# A nanobody against a PepSY domain-containing protein

The starting design is a 112-residue nanobody that sits with all three CDR loops and part of its framework against a PepSY domain-containing protein from Gammaproteobacteria.

Target sequence: MIKQSLLVLLTALASTQALASAKCEEHPEAERLHPLEMQKKIVNEYGFAIKKFQNSGNCYEIYGWGLNDDKSKYVQIEVYFDTKTGAIVKKEIED

Starting nanobody: EVQLVESGGGLVQAGGSLRLSCVASGIISSFTPLAWYRQPPGNERDWVATIFGSRTNYADSVKGRFTVSRDNAKNTLYLQMNSLEPEDTATYYCWDFFEEIWGQGTLVTVSS

Structure prediction before any mutation:
Amino acid sequence: MIKQSLLVLLTALASTQALASAKCEEHPEAERLHPLEMQKKIVNEYGFAIKKFQNSGNCYEIYGWGLNDDKSKYVQIEVYFDTKTGAIVKKEIED
Amino acid sequence: EVQLVESGGGLVQAGGSLRLSCVASGIISSFTPLAWYRQPPGNERDWVATIFGSRTNYADSVKGRFTVSRDNAKNTLYLQMNSLEPEDTATYYCWDFFEEIWGQGTLVTVSS
Repeated sequence: MIKQSLLVLLTALASTQALASAKCEEHPEAERLHPLEMQKKIVNEYGFAIKKFQNSGNCYEIYGWGLNDDKSKYVQIEVYFDTKTGAIVKKEIED
Repeated sequence: EVQLVESGGGLVQAGGSLRLSCVASGIISSFTPLAWYRQPPGNERDWVATIFGSRTNYADSVKGRFTVSRDNAKNTLYLQMNSLEPEDTATYYCWDFFEEIWGQGTLVTVSS
């Protein structure tokens, strides 16, 4: 007679989440914009120049350049995007 | 390594036109962000125009008079300058945002 009570092995595989601010909604991978399509959206729709593109927590994130508010010059920016919609979640001016 | 070489500058009367070229020695793509800047005598460099992807942007002082374009097959950036004013007198530079390099510049002088 097998009498082994179910040993529930709780292997908490600690997924090391990215260290960035995780302010974006989590989306299933199948629902996310493809990284190439996201980068095209960033350049063509938002008008940002991309230096670096990466995942950051539940967000897509760039470091790059964009026009300042009065369109007098390009400034360095850091921007976080929702991975499904590509909407800006957070935009910061560096310096 | 990419090098940028501007050409097409010269002396022109107010109201005239010039077309500047910037030839890149390296491979550039339609997503390479490129810009024109200008430096008036005794002043800092000012942004003029930017092109990347399907988007162009212009400084207010040149909007409607200048047109930036690119020919990817020739690795060349252009600036068509119309209705030139004496205030447009400057050395014009192209800028590659990715390589963070300038060209040597081409002088444009607009006489009144």

Numbering runs sequentially along each chain, not by an antibody scheme. The binder's CDR1 touches target Lys40 and Ala49, CDR2 reaches from target Val43 and Asn44 across to Tyr74, and CDR3 meets target Ile50, Lys51, Trp65 and Tyr74. Framework Trp47 rests on target Leu67, Ser72 and Tyr74.

All structures and binding outcomes here are computed estimates, and none has been measured. Each mutant is built on and compared with the best design so far, called the reference.

## The CDR2 region

Does aspartate in place of the binder's Ser54 bring a gain, a loss or no change? No change is predicted. Serine hydrogen-bonds to Asn44, in a target helix, while aspartate makes no steady contact, so those bonds appear dispensable. The starting design remains the reference.

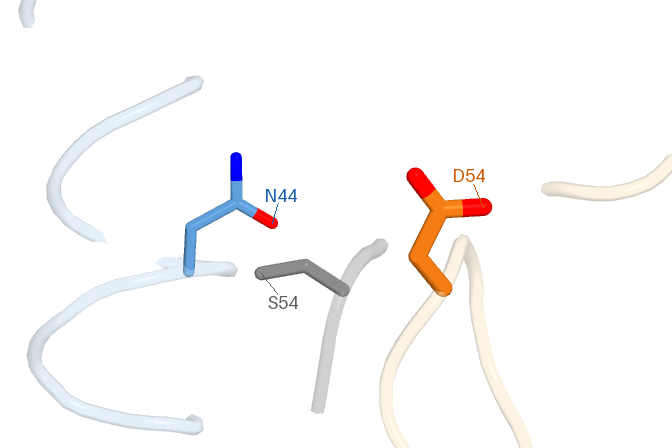
Aspartate in place of Ser54 near target Asn44, with the old side chain gray, the new one orange and target residues blue. These views use one predicted model apiece and draw its polar contacts as dashes; the discussion ignores those that don't recur across predictions.

How does tryptophan in place of the binder's Thr50 change affinity? It probably lowers it sharply, and the mutation is dropped. Threonine packs against target Tyr74, but the tryptophan mutant cannot be placed on the target with confidence. The double ring may simply be too large.

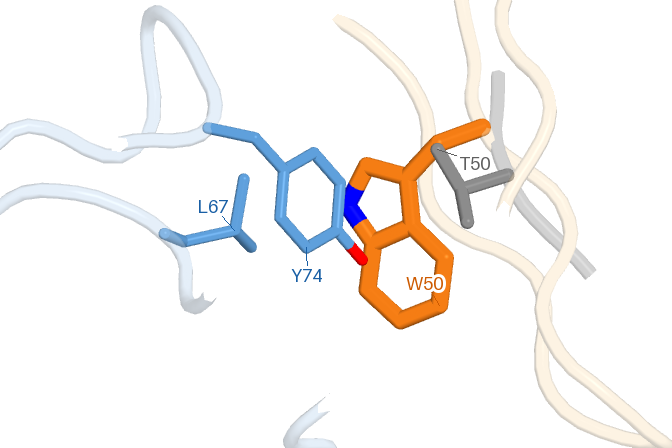
Tryptophan in place of Thr50, with target Leu67 and Tyr74.

## CDR1

Does phenylalanine in place of the binder's Pro33 give the target a stronger partner? Yes, the prediction is a stronger one, and this mutant becomes the reference. Proline touches only target Ala49, whereas phenylalanine also reaches Val43, Gly47, Phe48 and Tyr74. Binder Phe52 gives up target Phe48 and Ala49, but the new ring plausibly covers this largely nonpolar patch more fully.

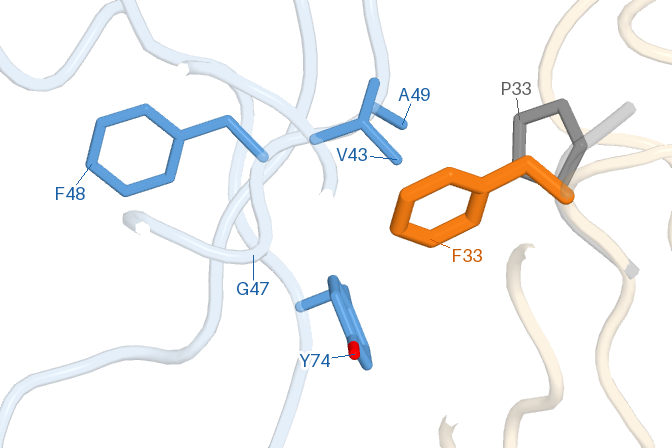
Phenylalanine in place of Pro33, with target Val43, Gly47, Phe48, Ala49 and Tyr74.

## The phenylalanines of CDR2 and CDR3

Is binding better or worse with valine in place of the binder's Phe52 and tryptophan in place of its Phe97? Worse, by prediction, so neither is kept. Valine retains target Val43 but loses Gly47, while tryptophan meets the same Ala49, Trp65 and Tyr74 as before. Valine's shorter reach may be responsible, but the two effects cannot be separated.

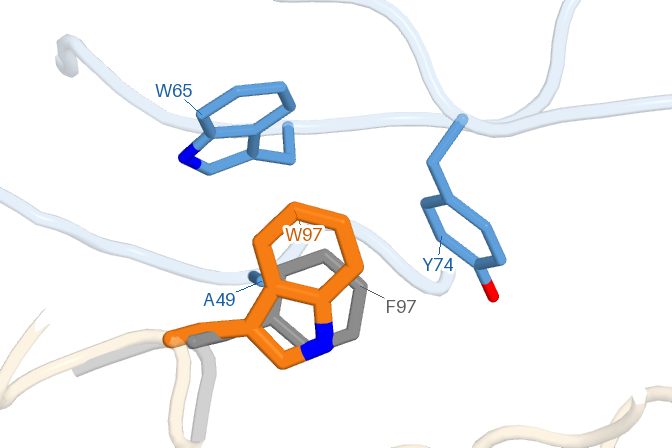
Tryptophan in place of Phe97, with target Ala49, Trp65 and Tyr74.

What effect does methionine in place of the binder's Phe97 have on affinity? Predicted affinity falls steeply, and phenylalanine stays. Methionine keeps target Trp65 and Tyr74 but misses Ala49, and binder Phe33 loses target Val43 and Phe48. A flat ring probably fits against the two target aromatics better than a flexible chain does.

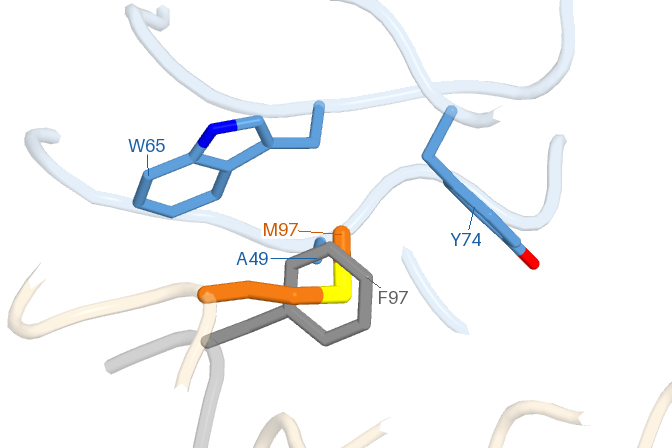
Methionine in place of Phe97, with target Ala49, Trp65 and Tyr74.

## CDR2 along the target's helix and strands

Is tyrosine in place of the binder's Arg55 a gain, a loss or neither? It is a large predicted gain, and the mutant becomes the reference. Arginine hydrogen-bonds to the backbone of target Asn44, while tyrosine lies against Asn44 and Gly47. Glycine has no side chain, which may leave room for a ring to rest on the backbone. Elsewhere, binder Tyr37 now touches target Lys73 and hydrogen-bonds to the Tyr74 backbone, which may also help.

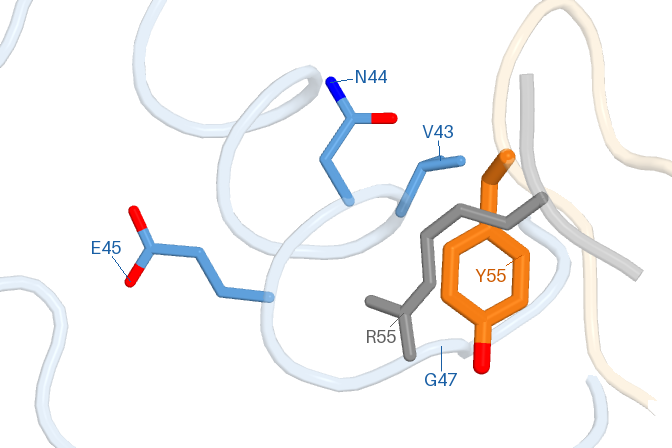
Tyrosine in place of Arg55, with target Val43, Asn44, Glu45 and Gly47.

What does asparagine in place of the binder's Phe52 do to affinity? It probably lowers it greatly, so the reference stands. In this reference, phenylalanine spans target Val43, Gly47, Phe48, Ala49 and Tyr74. Asparagine reaches only Val43, and binder Phe33 loses target Val43 and Ile50. A short polar side chain seems a poor cover for this surface.

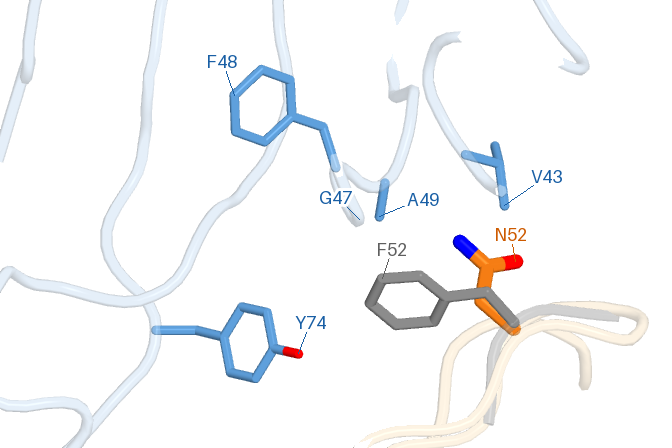
Asparagine in place of Phe52, with target Val43, Gly47, Phe48, Ala49 and Tyr74.

Would valine in place of the binder's Asn57 make a stronger partner? No, a much weaker one is predicted, and asparagine stays. Both only graze target Leu67, so the local contacts do not explain the result. However, binder Tyr37 loses target Lys73 and Tyr74, and binder Trp47 loses target Lys71, suggesting a shift in how the framework sits.

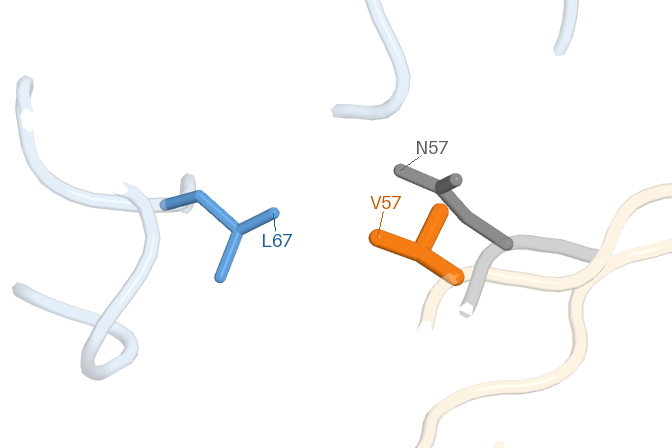
Valine in place of Asn57, with target Leu67.

Does glutamate in place of the binder's Phe52 leave binding better or worse? Modelled binding is worse, and the mutation is set aside. Of the ring's target contacts, glutamate keeps only Val43, and binder Tyr55 loses target Asn44. A charge that prefers water is probably ill suited to this nonpolar patch.

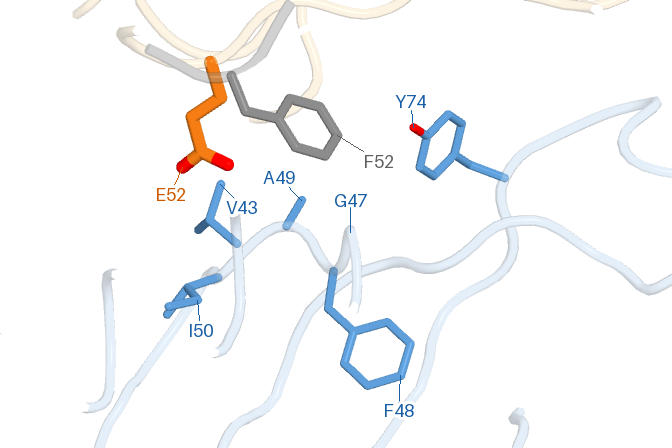
Glutamate in place of Phe52, with target Val43, Gly47, Phe48, Ala49, Ile50 and Tyr74.

## CDR2 and CDR3 together

How is affinity affected by methionine in place of both Phe52 and Phe98 of the binder? Computed affinity increases, and the double mutant becomes the reference. Met52 keeps target Val43, Gly47, Phe48 and Ala49, though not Tyr74. At position 98, phenylalanine only brushes target Lys51, and methionine brushes Ile50 and Lys51. A flexible nonpolar chain may settle more easily beside binder Phe33, but neither mutation can be credited alone.

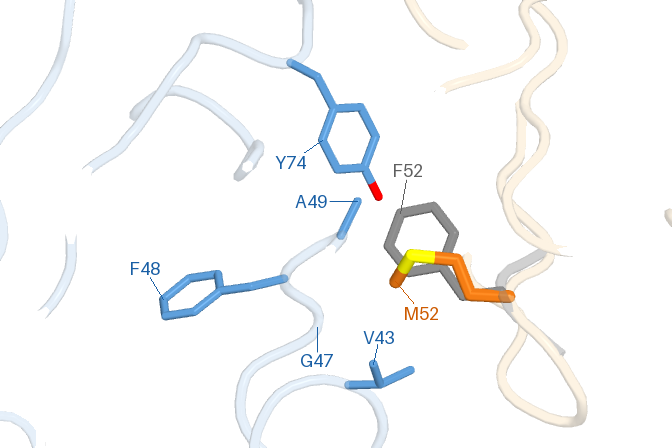
Methionine in place of Phe52, with target Val43, Gly47, Phe48, Ala49 and Tyr74.

Is there a gain, a loss or no change from isoleucine in place of the binder's Tyr55 with phenylalanine in place of its Met98? A loss is expected, and both are discarded. Isoleucine keeps target Asn44 but not Gly47, while Phe98 packs against target Lys51 and forms a backbone hydrogen bond with it. Binder Tyr37 loses target Lys73 and Tyr74. Removing the ring at 55 may be the cost, though this pair does not isolate it.

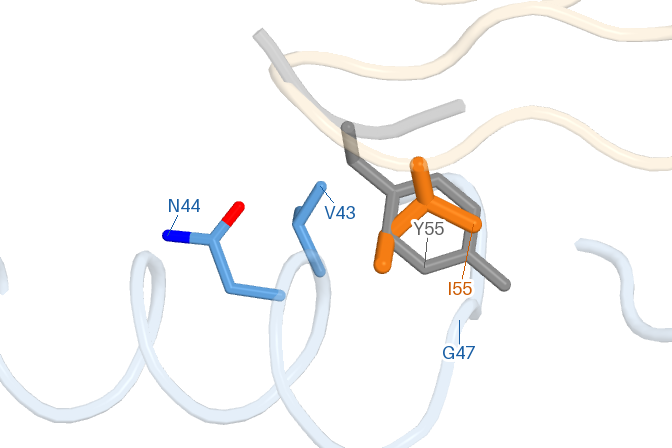
Isoleucine in place of Tyr55, with target Val43, Asn44 and Gly47.

How does affinity respond to tryptophan in place of the binder's Tyr55? It probably stays about the same, so tyrosine is retained. Tryptophan covers the same target Asn44 and Gly47 and adds a hydrogen bond to the Asn44 backbone. The tie suggests that an aromatic face matters more here than the extra bond.

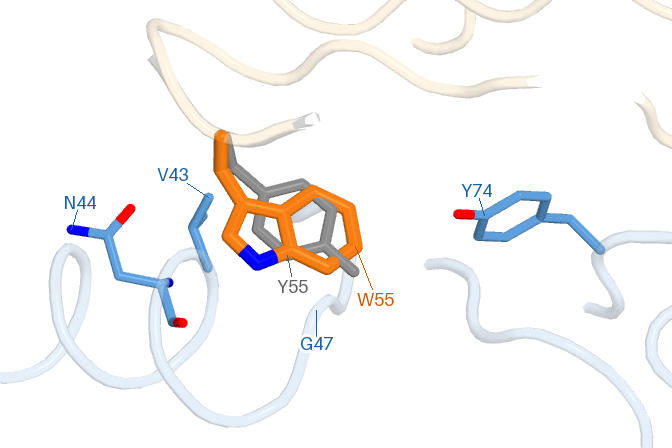
Tryptophan in place of Tyr55, with target Val43, Asn44, Gly47 and Tyr74.

Does arginine in place of the binder's Tyr55 offer the target a stronger partner? No, the model gives a far weaker one, and the reference holds. Arginine touches target Gly47 but not Asn44, and binder Tyr37 and Trp47 lose their contacts with target Lys73, Tyr74 and Lys71, although Trp47 keeps its other ones. This reversal supports the idea that a ring at 55 helps seat the framework.

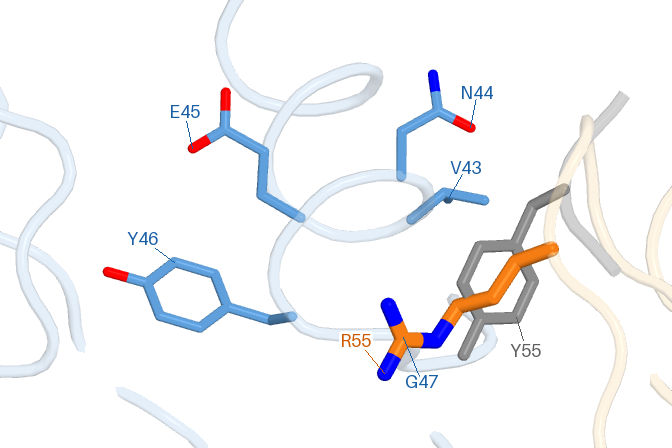
Arginine in place of Tyr55, with target Val43, Asn44, Glu45, Tyr46 and Gly47.

Does the binder fare better or worse with asparagine in place of its Met52 and glutamine in place of its Glu100? Much worse, the prediction says, and neither is carried forward. Asparagine again reaches only target Val43. Neutral glutamine still packs against target Trp65 but lacks glutamate's salt bridge to Lys51. Asparagine alone was very costly earlier, so the salt bridge's worth remains unclear.

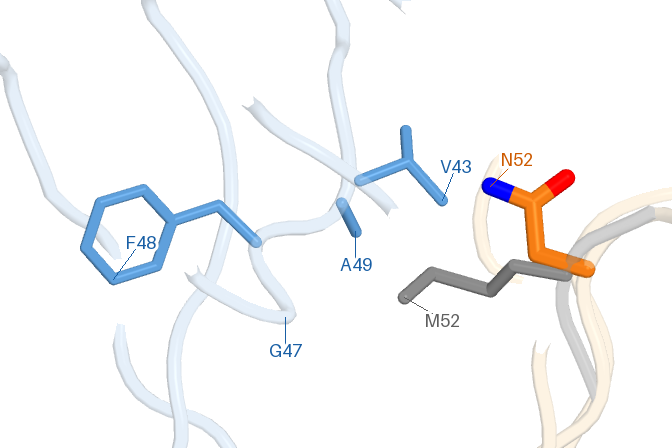
Asparagine in place of Met52, with target Val43, Gly47, Phe48 and Ala49.

## Across the CDR2 region

What is the effect on affinity of leucine in place of the binder's Thr50? Predicted affinity decreases markedly, so threonine stays. In this reference, threonine both packs against target Tyr74 and hydrogen-bonds to it. Leucine keeps only the packing, and binder Trp47 loses target Lys71. Together with the tryptophan mutant, this suggests a tight site suited to a small hydroxyl-bearing residue.

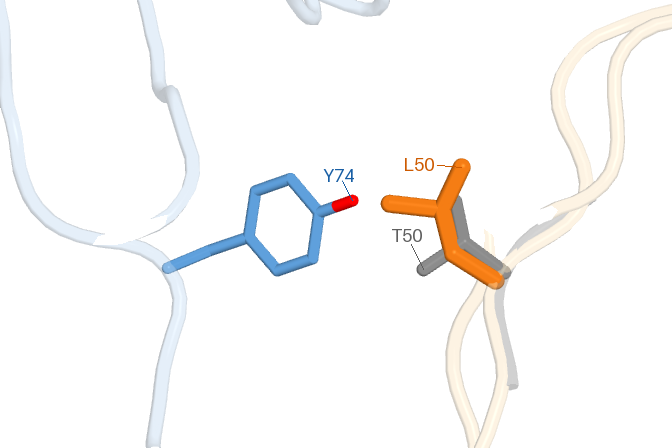
Leucine in place of Thr50, with target Tyr74.

Does glutamate in place of the binder's Met52 mean a gain, a loss or no change? A large loss is computed, and methionine stays. Glutamate touches target Val43 and Ala49 but gives up Gly47 and Phe48. The two side chains are similar in length, so charge is the likelier problem.

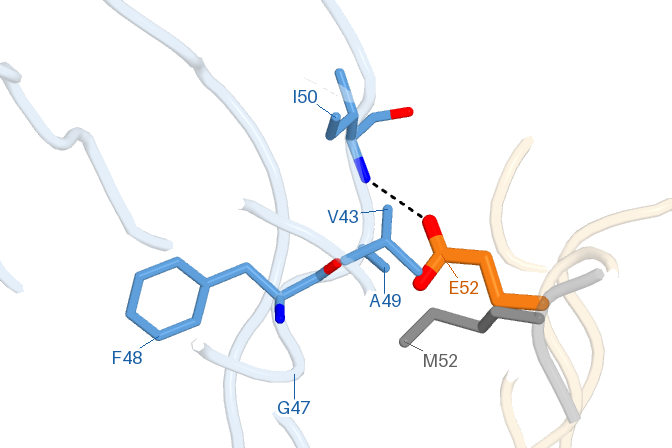
Glutamate in place of Met52, with target Val43, Gly47, Phe48, Ala49 and Ile50.

How does tyrosine in place of the binder's Ser54 alter affinity? It probably leaves it unchanged, and the reference is kept. Serine now only skims target Asn44, and tyrosine finds no lasting contact. As with aspartate, the position appears to contribute little.

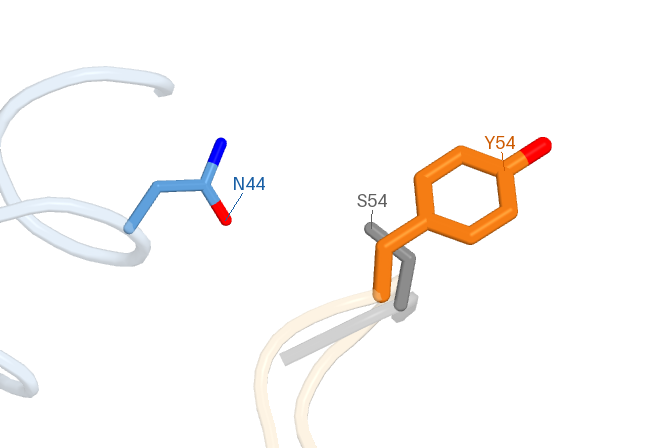
Tyrosine in place of Ser54, with target Asn44.

## What this target wants from a binder

The best design carries phenylalanine in place of Pro33, tyrosine in place of Arg55, and methionine in place of both Phe52 and Phe98. It is predicted to bind far better than the starting design, with a confidently modelled interface.

Its sequence: EVQLVESGGGLVQAGGSLRLSCVASGIISSFTFLAWYRQPPGNERDWVATIMGSYTNYADSVKGRFTVSRDNAKNTLYLQMNSLEPEDTATYYCWDFMEEIWGQGTLVTVSS

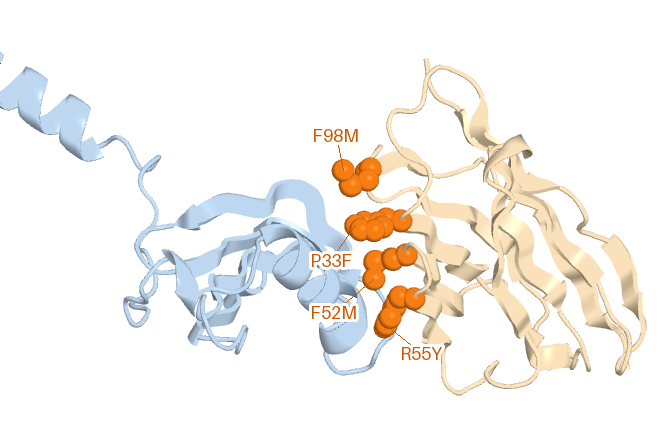
The whole final complex, with the target pale blue, the binder pale orange and side chains that differ from the start as orange spheres.

The predictions favor nonpolar cover over the target's surface from Val43 to Ile50, supplied by phenylalanine at binder position 33 and methionine or phenylalanine at 52. They favor tyrosine or tryptophan at binder position 55, against target Asn44 and Gly47, and a ring at 97, against target Ala49, Trp65 and Tyr74.

Target Tyr74 is also held by the binder's small, hydrogen-bonding Thr50 and by framework Tyr37 and Trp47, although those two were never mutated. Binder Glu100 pairs with target Lys51, but its value is not isolated, nor is that of binder Met98. Binder position 54 tolerates both replacements tried.

In the binder, the predictions argue against asparagine or glutamate at 52, bulky residues at 50, arginine at 55, methionine at 97, and valine at 57, even though that position makes little direct contact.